A nanobody against a Flavobacteriales four helix bundle protein

Let's begin with the surface the binder covers. On our target, a four helix bundle protein from a Flavobacteriales bacterium, one helix ends, the chain turns through a short loop, and another helix begins. A second loop lies alongside. Together they present charged side chains, hydrophobic groups and exposed backbone.

Here is the target: MNLDIWNLGMDLAVEVYKVTKEFPKHETSGLQSELRRCCVSIPSKIAEGAQRNNDAEFHLLLGDAAGYAAELITQVVLAKRLGFINSAERDTLVDKAEHIMNSIFKLQGKLKPKGKSGSGLKVAKKNLSNKK

And here is the starting nanobody: QVQLQESGGGLVQSGGSLRLSCAASRNISRFNAMGWYRQAPGNQRELVASINFNDWLRYVDSVKGRFTISRDIAENTVYLQMNSLNPEDTAVYYCKGEMTDDGADYEYWGKGTQVTVSS

Structure prediction before any mutation:
Amino acid sequence: MNLDIWNLGMDLAVEVYKVTKEFPKHETSGLQSELRRCCVSIPSKIAEGAQRNNDAEFHLLLGDAAGYAAELITQVVLAKRLGFINSAERDTLVDKAEHIMNSIFKLQGKLKPKGKSGSGLKVAKKNLSNKK
Amino acid sequence: QVQLQESGGGLVQSGGSLRLSCAASRNISRFNAMGWYRQAPGNQRELVASINFNDWLRYVDSVKGRFTISRDIAENTVYLQMNSLNPEDTAVYYCKGEMTDDGADYEYWGKGTQVTVSS
């Protein structure tokens, strides 16, 4: 896969692993683990979506990837407030995650749902109304 | 508002020691983290050491084993004990405090204190 957003996600994941390397040992199963799991999910969902060969499914899985990027930003802000990372490290990770989210949004805008309301198939968009 | 004031800088020979102090105008137990940064001419300001609200310590690799950060809540002061100084430690040293208040993040910086290590 040669999508630019996939490579951005891979680069972000490498940076998360570098930044979290010296987190307190008691965070190995805590925030360190959460940050690392979350950042791996971003390029993973991009790759999964691209392999479906279906624009509606790709759009949906790109939404999942953007969701992980937002979750990562939350965890990075928390890591900063806990004093595990400094402002430069936070800004680097947040900027990379926001760049990925913006790139995902642009790509989603180029992907059209199949546009059929056939036998009950519906594409749920992440930013539709707040009904659940 | 918080004021941070550094002291203890100066000129020292290679191999010597200095102790920097950072006095805060408000209770330092309110800070998420406090730390020391340094900036040599022509370089970016870099982290030297930090201490968070649970006394978790962080050091840049180049100072591990030589520098010790600590805090005294009763004195509202953060310290940096600098041992085995070398000329590469020459920089302006800044105290930083980080605080989250009402959902907003604030950073406070001291004015800096010069540390000069002669060969």

Numbering runs sequentially along each chain, not by an antibody scheme. All the structures are computed, and every verdict on binding is a prediction drawn from a modeled interface, with nothing measured.

We start in the binder's CDR3. Following E107D, the complex shows improved predicted binding. The glutamate hydrogen bonds to target S87. Aspartate keeps that bond and adds a salt bridge to target K80, while binder E98 now rests against the same lysine. The charge is unchanged, so the shorter side chain probably places it better. This becomes the best design so far, and we carry E107D forward.

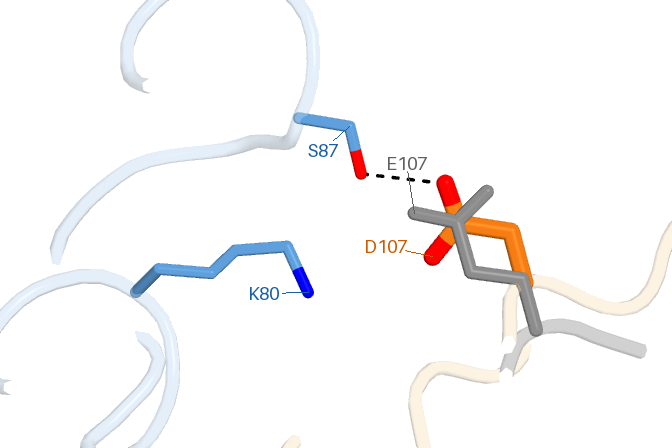
E107D beside target K80 and S87, with the old side chain gray, the new one orange and target residues blue. These views use one predicted model apiece and draw its polar contacts as dashes; only those that persist from model to model count as bonds in the text.

It would seem that D107I leaves predicted affinity far lower. Isoleucine can form neither the salt bridge to target K80 nor the hydrogen bond to target S87, which it only grazes. Binder K96 also loses its bond to that serine, and binder D105 switches from target R81 to K80. A branched hydrocarbon appears to unsettle this polar network. We keep the aspartate.

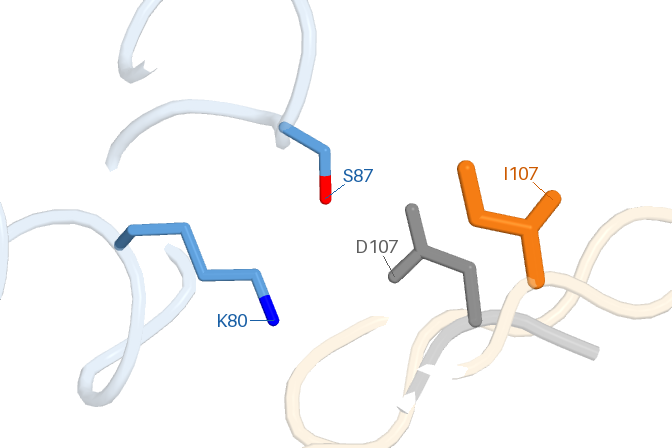
D107I with target K80 and S87.

The M99L mutant, also in CDR3, is predicted to bind about as tightly as the best design so far. Neither methionine nor leucine makes lasting contact with the target, which plausibly explains the indifference. Methionine stays.

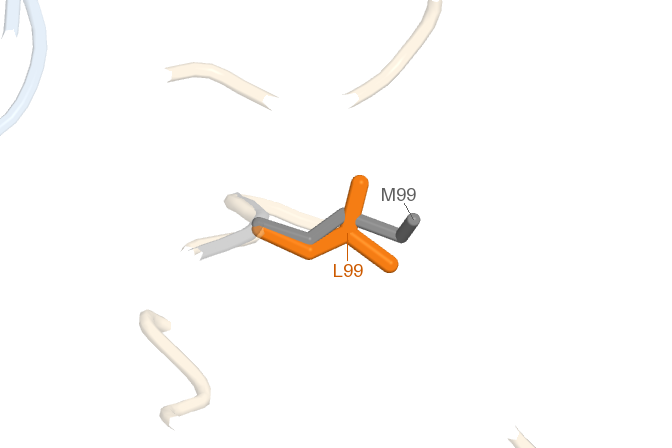
M99L, with the old binder laid onto the new pose and no target residue near enough to draw.

As for A33L, in CDR1, predicted binding improves. Alanine hardly reaches target G83, whereas leucine sits against both G83 and N86. Around it, binder Y37 gains a hydrogen bond to target N86, and binder E98 gains contact with that asparagine and a bond to the backbone of target S87. There are costs: binder D107 gives up its salt bridge to target K80, and binder D105 its close packing with target R81. Filling the space over a glycine, which has no side chain, seems to outweigh them. The best design so far now carries E107D and A33L.

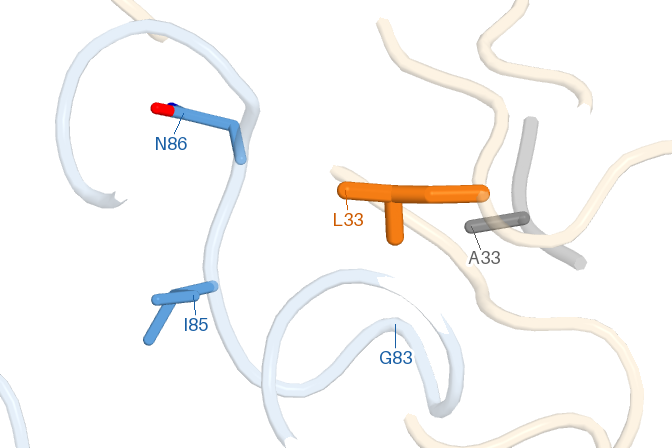
A33L with target G83, I85 and N86.

Following N32P, next door in CDR1, the complex shows severely impaired binding in the model. Both residues lie against target R81, but only asparagine hydrogen bonds to its backbone. Proline has no hydrogen bond donor and also constrains its own loop, and either could contribute. We retain asparagine.

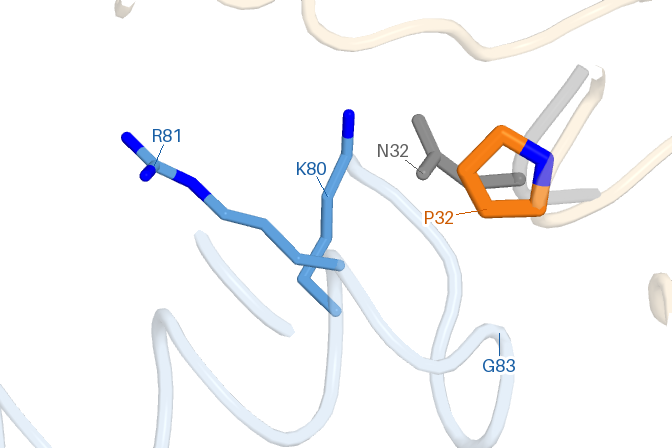
N32P with target K80, R81 and G83.

Back in CDR3, D105A would seem to leave computed affinity lower. In the best design so far, this aspartate leans on target K80 and forms salt bridges with target K80, R81 and R90. Alanine merely brushes K80 and R90, and the backbone of binder G103 loses its hydrogen bond to target R81. That positive cluster apparently favors a negative partner, so D105 stays.

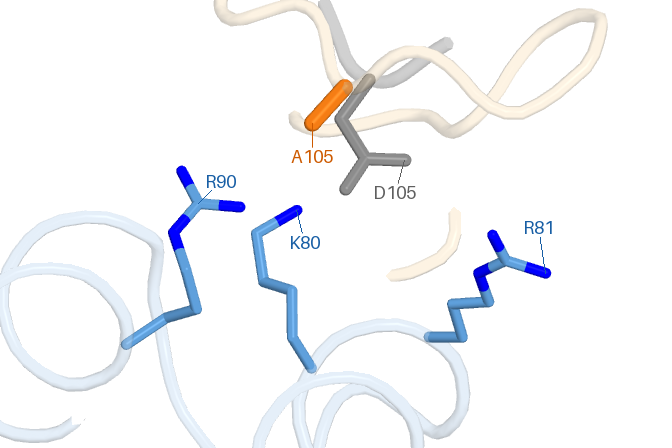
D105A with target K80, R81 and R90.

The L33H mutant is expected to bind much less tightly than the best design so far. Histidine preserves leucine's contacts with target G83 and N86, and even adds a hydrogen bond to the backbone of target I85. But binder N32 loses its hold on target R81, backbone bond included, and binder N52 comes away from target G83. The rigid polar ring may fit only at its neighbors' expense. We keep leucine.

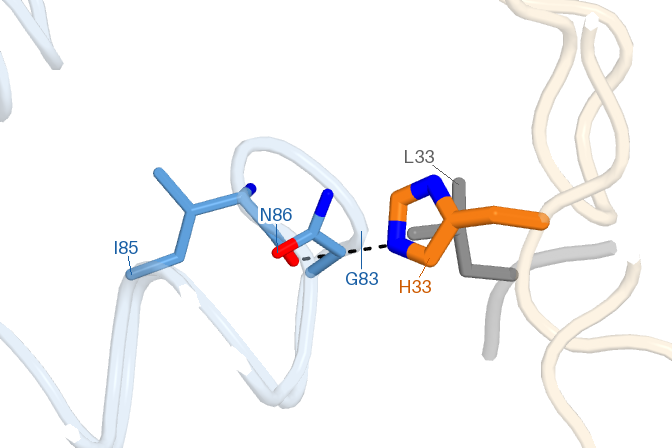
L33H with target G83, I85 and N86.

Turning to R58T, in CDR2, predicted binding suffers. Arginine forms a salt bridge with target E89, while the short, neutral threonine finds no stable partner. A close approach of like charges, binder D61 and target E22, also disappears, but any relief seems too small to pay for the bridge. Arginine stays.

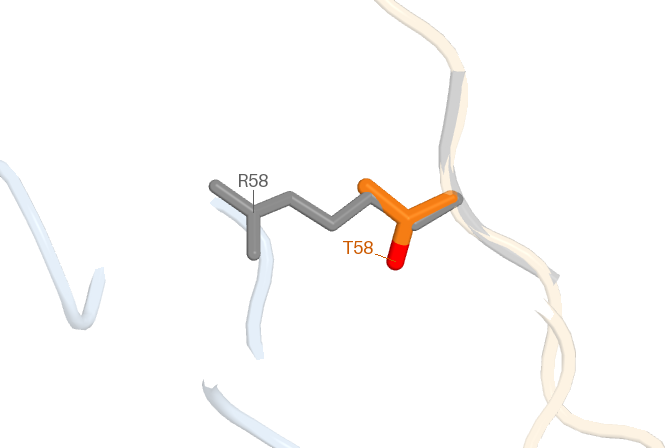
R58T, with the old binder laid onto the new pose and no target residue near enough to draw.

Following F53S, also in CDR2, the complex shows essentially unchanged predicted binding. Phenylalanine rests on target L82, and serine makes no persistent contact. You might expect a penalty for losing hydrophobic packing, and the contacts don't explain its absence. With nothing gained, we keep phenylalanine.

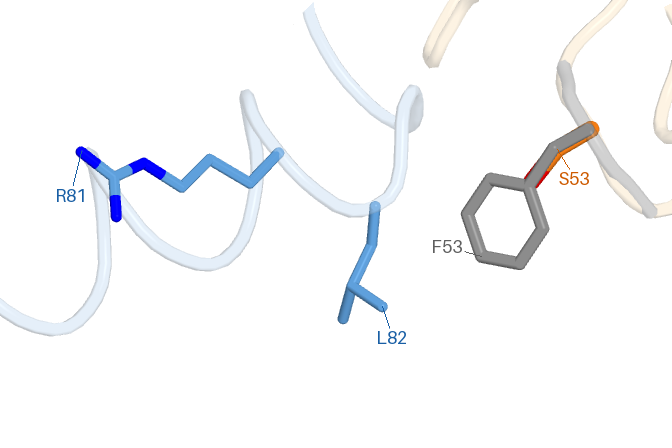
F53S with target R81 and L82.

It appears that N52L, one position earlier, leaves modeled affinity far lower. The asparagine hydrogen bonds to the backbone of target L82 and nestles against target G83. With leucine, the binder cannot be placed reliably, so we have no new contacts to read. A reasonable inference is that this spot needs a compact polar group to pair with the backbone. The mutation is dropped.

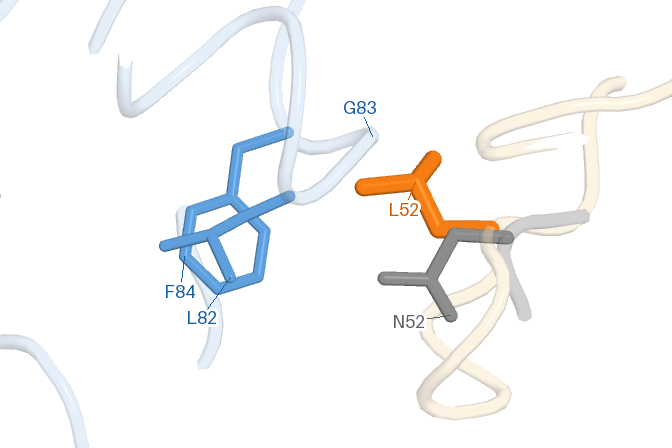
N52L laid onto the earlier design's pose, with target L82, G83 and F84.

With D107T, in CDR3, computed binding suffers. Threonine has a hydroxyl, yet it only skims target S87, where aspartate makes a hydrogen bond. Binder E98 picks up a bond to that serine, but target R81 loses both its hydrogen bond from binder G103 and its salt bridge with binder D105. The aspartate may help position the rest of CDR3, and it stays.

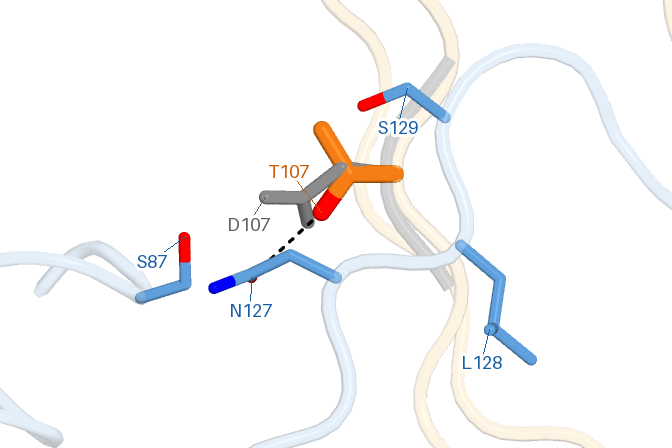
D107T, with the old binder laid onto the new pose, beside target S87, N127, L128 and S129.

The CDR2 mutant R58N is predicted to bind less tightly than the best design so far. Asparagine makes only glancing contact with target E22, and the salt bridge to target E89 is gone. Again binder D61 is no longer close to target E22. As with threonine, polarity seems a poor substitute for arginine's reach and charge, so we keep R58.

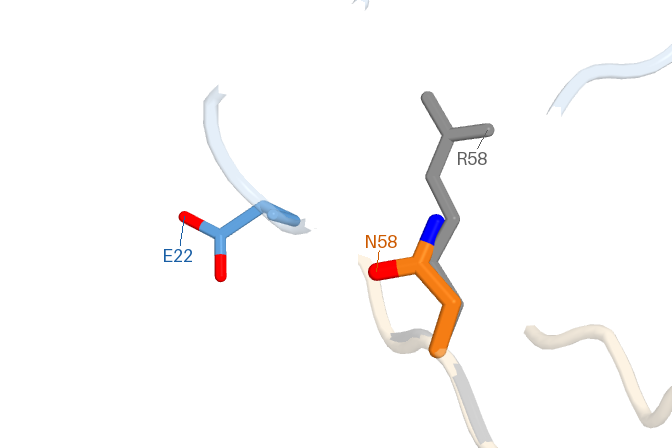
R58N, with the old binder laid onto the new pose, beside target E22.

Following D105F, in CDR3, the modeled complex shows impaired binding. The ring lies against target V77, K80, R81 and R90, but aspartate's salt bridges vanish. Binder T100 loses contact with target R81. At target S87, binder K96 loses its hydrogen bond and binder E98 trades packing for one. Taken with alanine, this suggests that charge matters more here than surface covered. Aspartate stays.

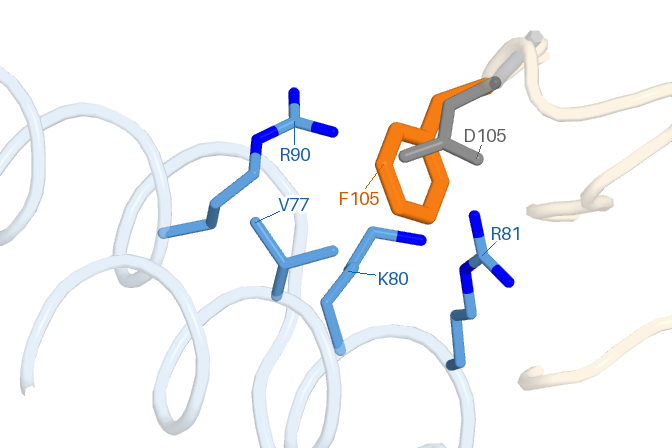
D105F with target V77, K80, R81 and R90.

It would seem that W56F, in CDR2, leaves predicted affinity about where it was. Tryptophan covers target E22, F23, P24 and F84. Phenylalanine keeps all but the glutamate, and binder R58 gains a hydrogen bond to the backbone of target F84. Either aromatic ring appears adequate for this hydrophobic patch. We continue with tryptophan.

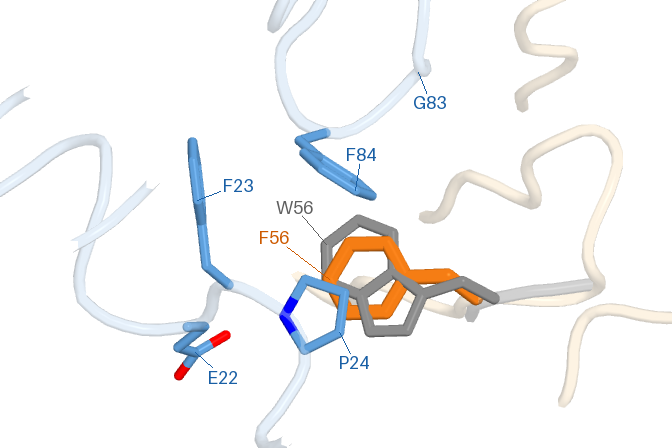
W56F with target E22, F23, P24, G83 and F84.

When it comes to E98R, in CDR3, predicted binding suffers badly. The glutamate fits against target K80, N86 and S87, forming a salt bridge with the lysine and a hydrogen bond to the serine's backbone. The arginine mutant yields no trustworthy arrangement of the complex. Presumably a larger, positive side chain repels the lysine and crowds the site. We keep glutamate.

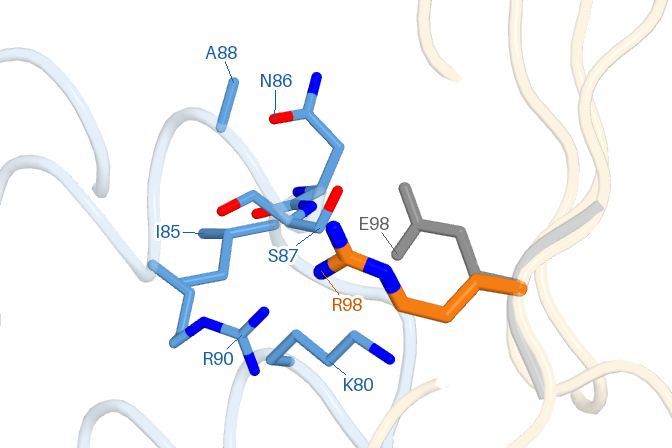
E98R laid onto the earlier design's pose, with target K80, I85, N86, S87, A88 and R90.

The D107A mutant is computed to bind less tightly than the best design so far. Alanine gives up the hydrogen bond to target S87 and makes no lasting contact of its own. As with threonine, binder E98 gains a bond to that serine, while binder G103 and D105 lose their polar links to target R81. This supports the idea that the carboxylate helps organize the loop, and D107 stays.

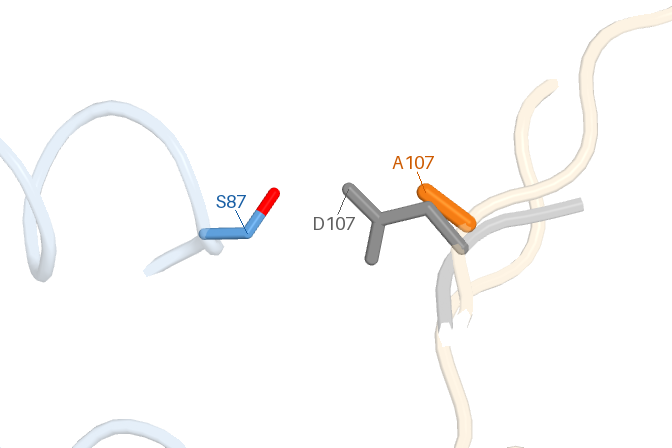
D107A with target S87.

So the best design overall carries E107D and A33L. It is predicted to bind far better than the starting nanobody, and its interface is modeled with confidence.

Here is its sequence: QVQLQESGGGLVQSGGSLRLSCAASRNISRFNLMGWYRQAPGNQRELVASINFNDWLRYVDSVKGRFTISRDIAENTVYLQMNSLNPEDTAVYYCKGEMTDDGADYDYWGKGTQVTVSS

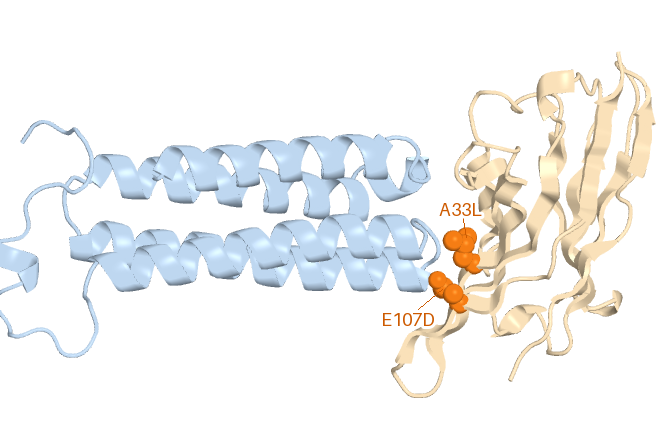
The whole final complex, with the target pale blue, the binder pale orange and the side chains changed by A33L and E107D as orange spheres.

What, then, does this target want from a binder? The predictions favor an acidic CDR3 facing target K80, R81, S87 and R90, with glutamate at binder position 98 and aspartates at 105 and 107. Over target G83 and N86, they favor leucine at binder position 33, supported by asparagines at 32 and 52 that hydrogen bond to the target's backbone. They also favor a long, positive side chain at binder position 58 to meet target E89. Either tryptophan or phenylalanine serves at binder position 56, and positions 53 and 99 tolerate the mutations tried.

The predictions argue against removing or reversing those charges, replacing the asparagines with side chains that cannot hydrogen bond, and putting histidine at binder position 33. On this surface, they favor extra packing where it leaves the surrounding polar network largely intact.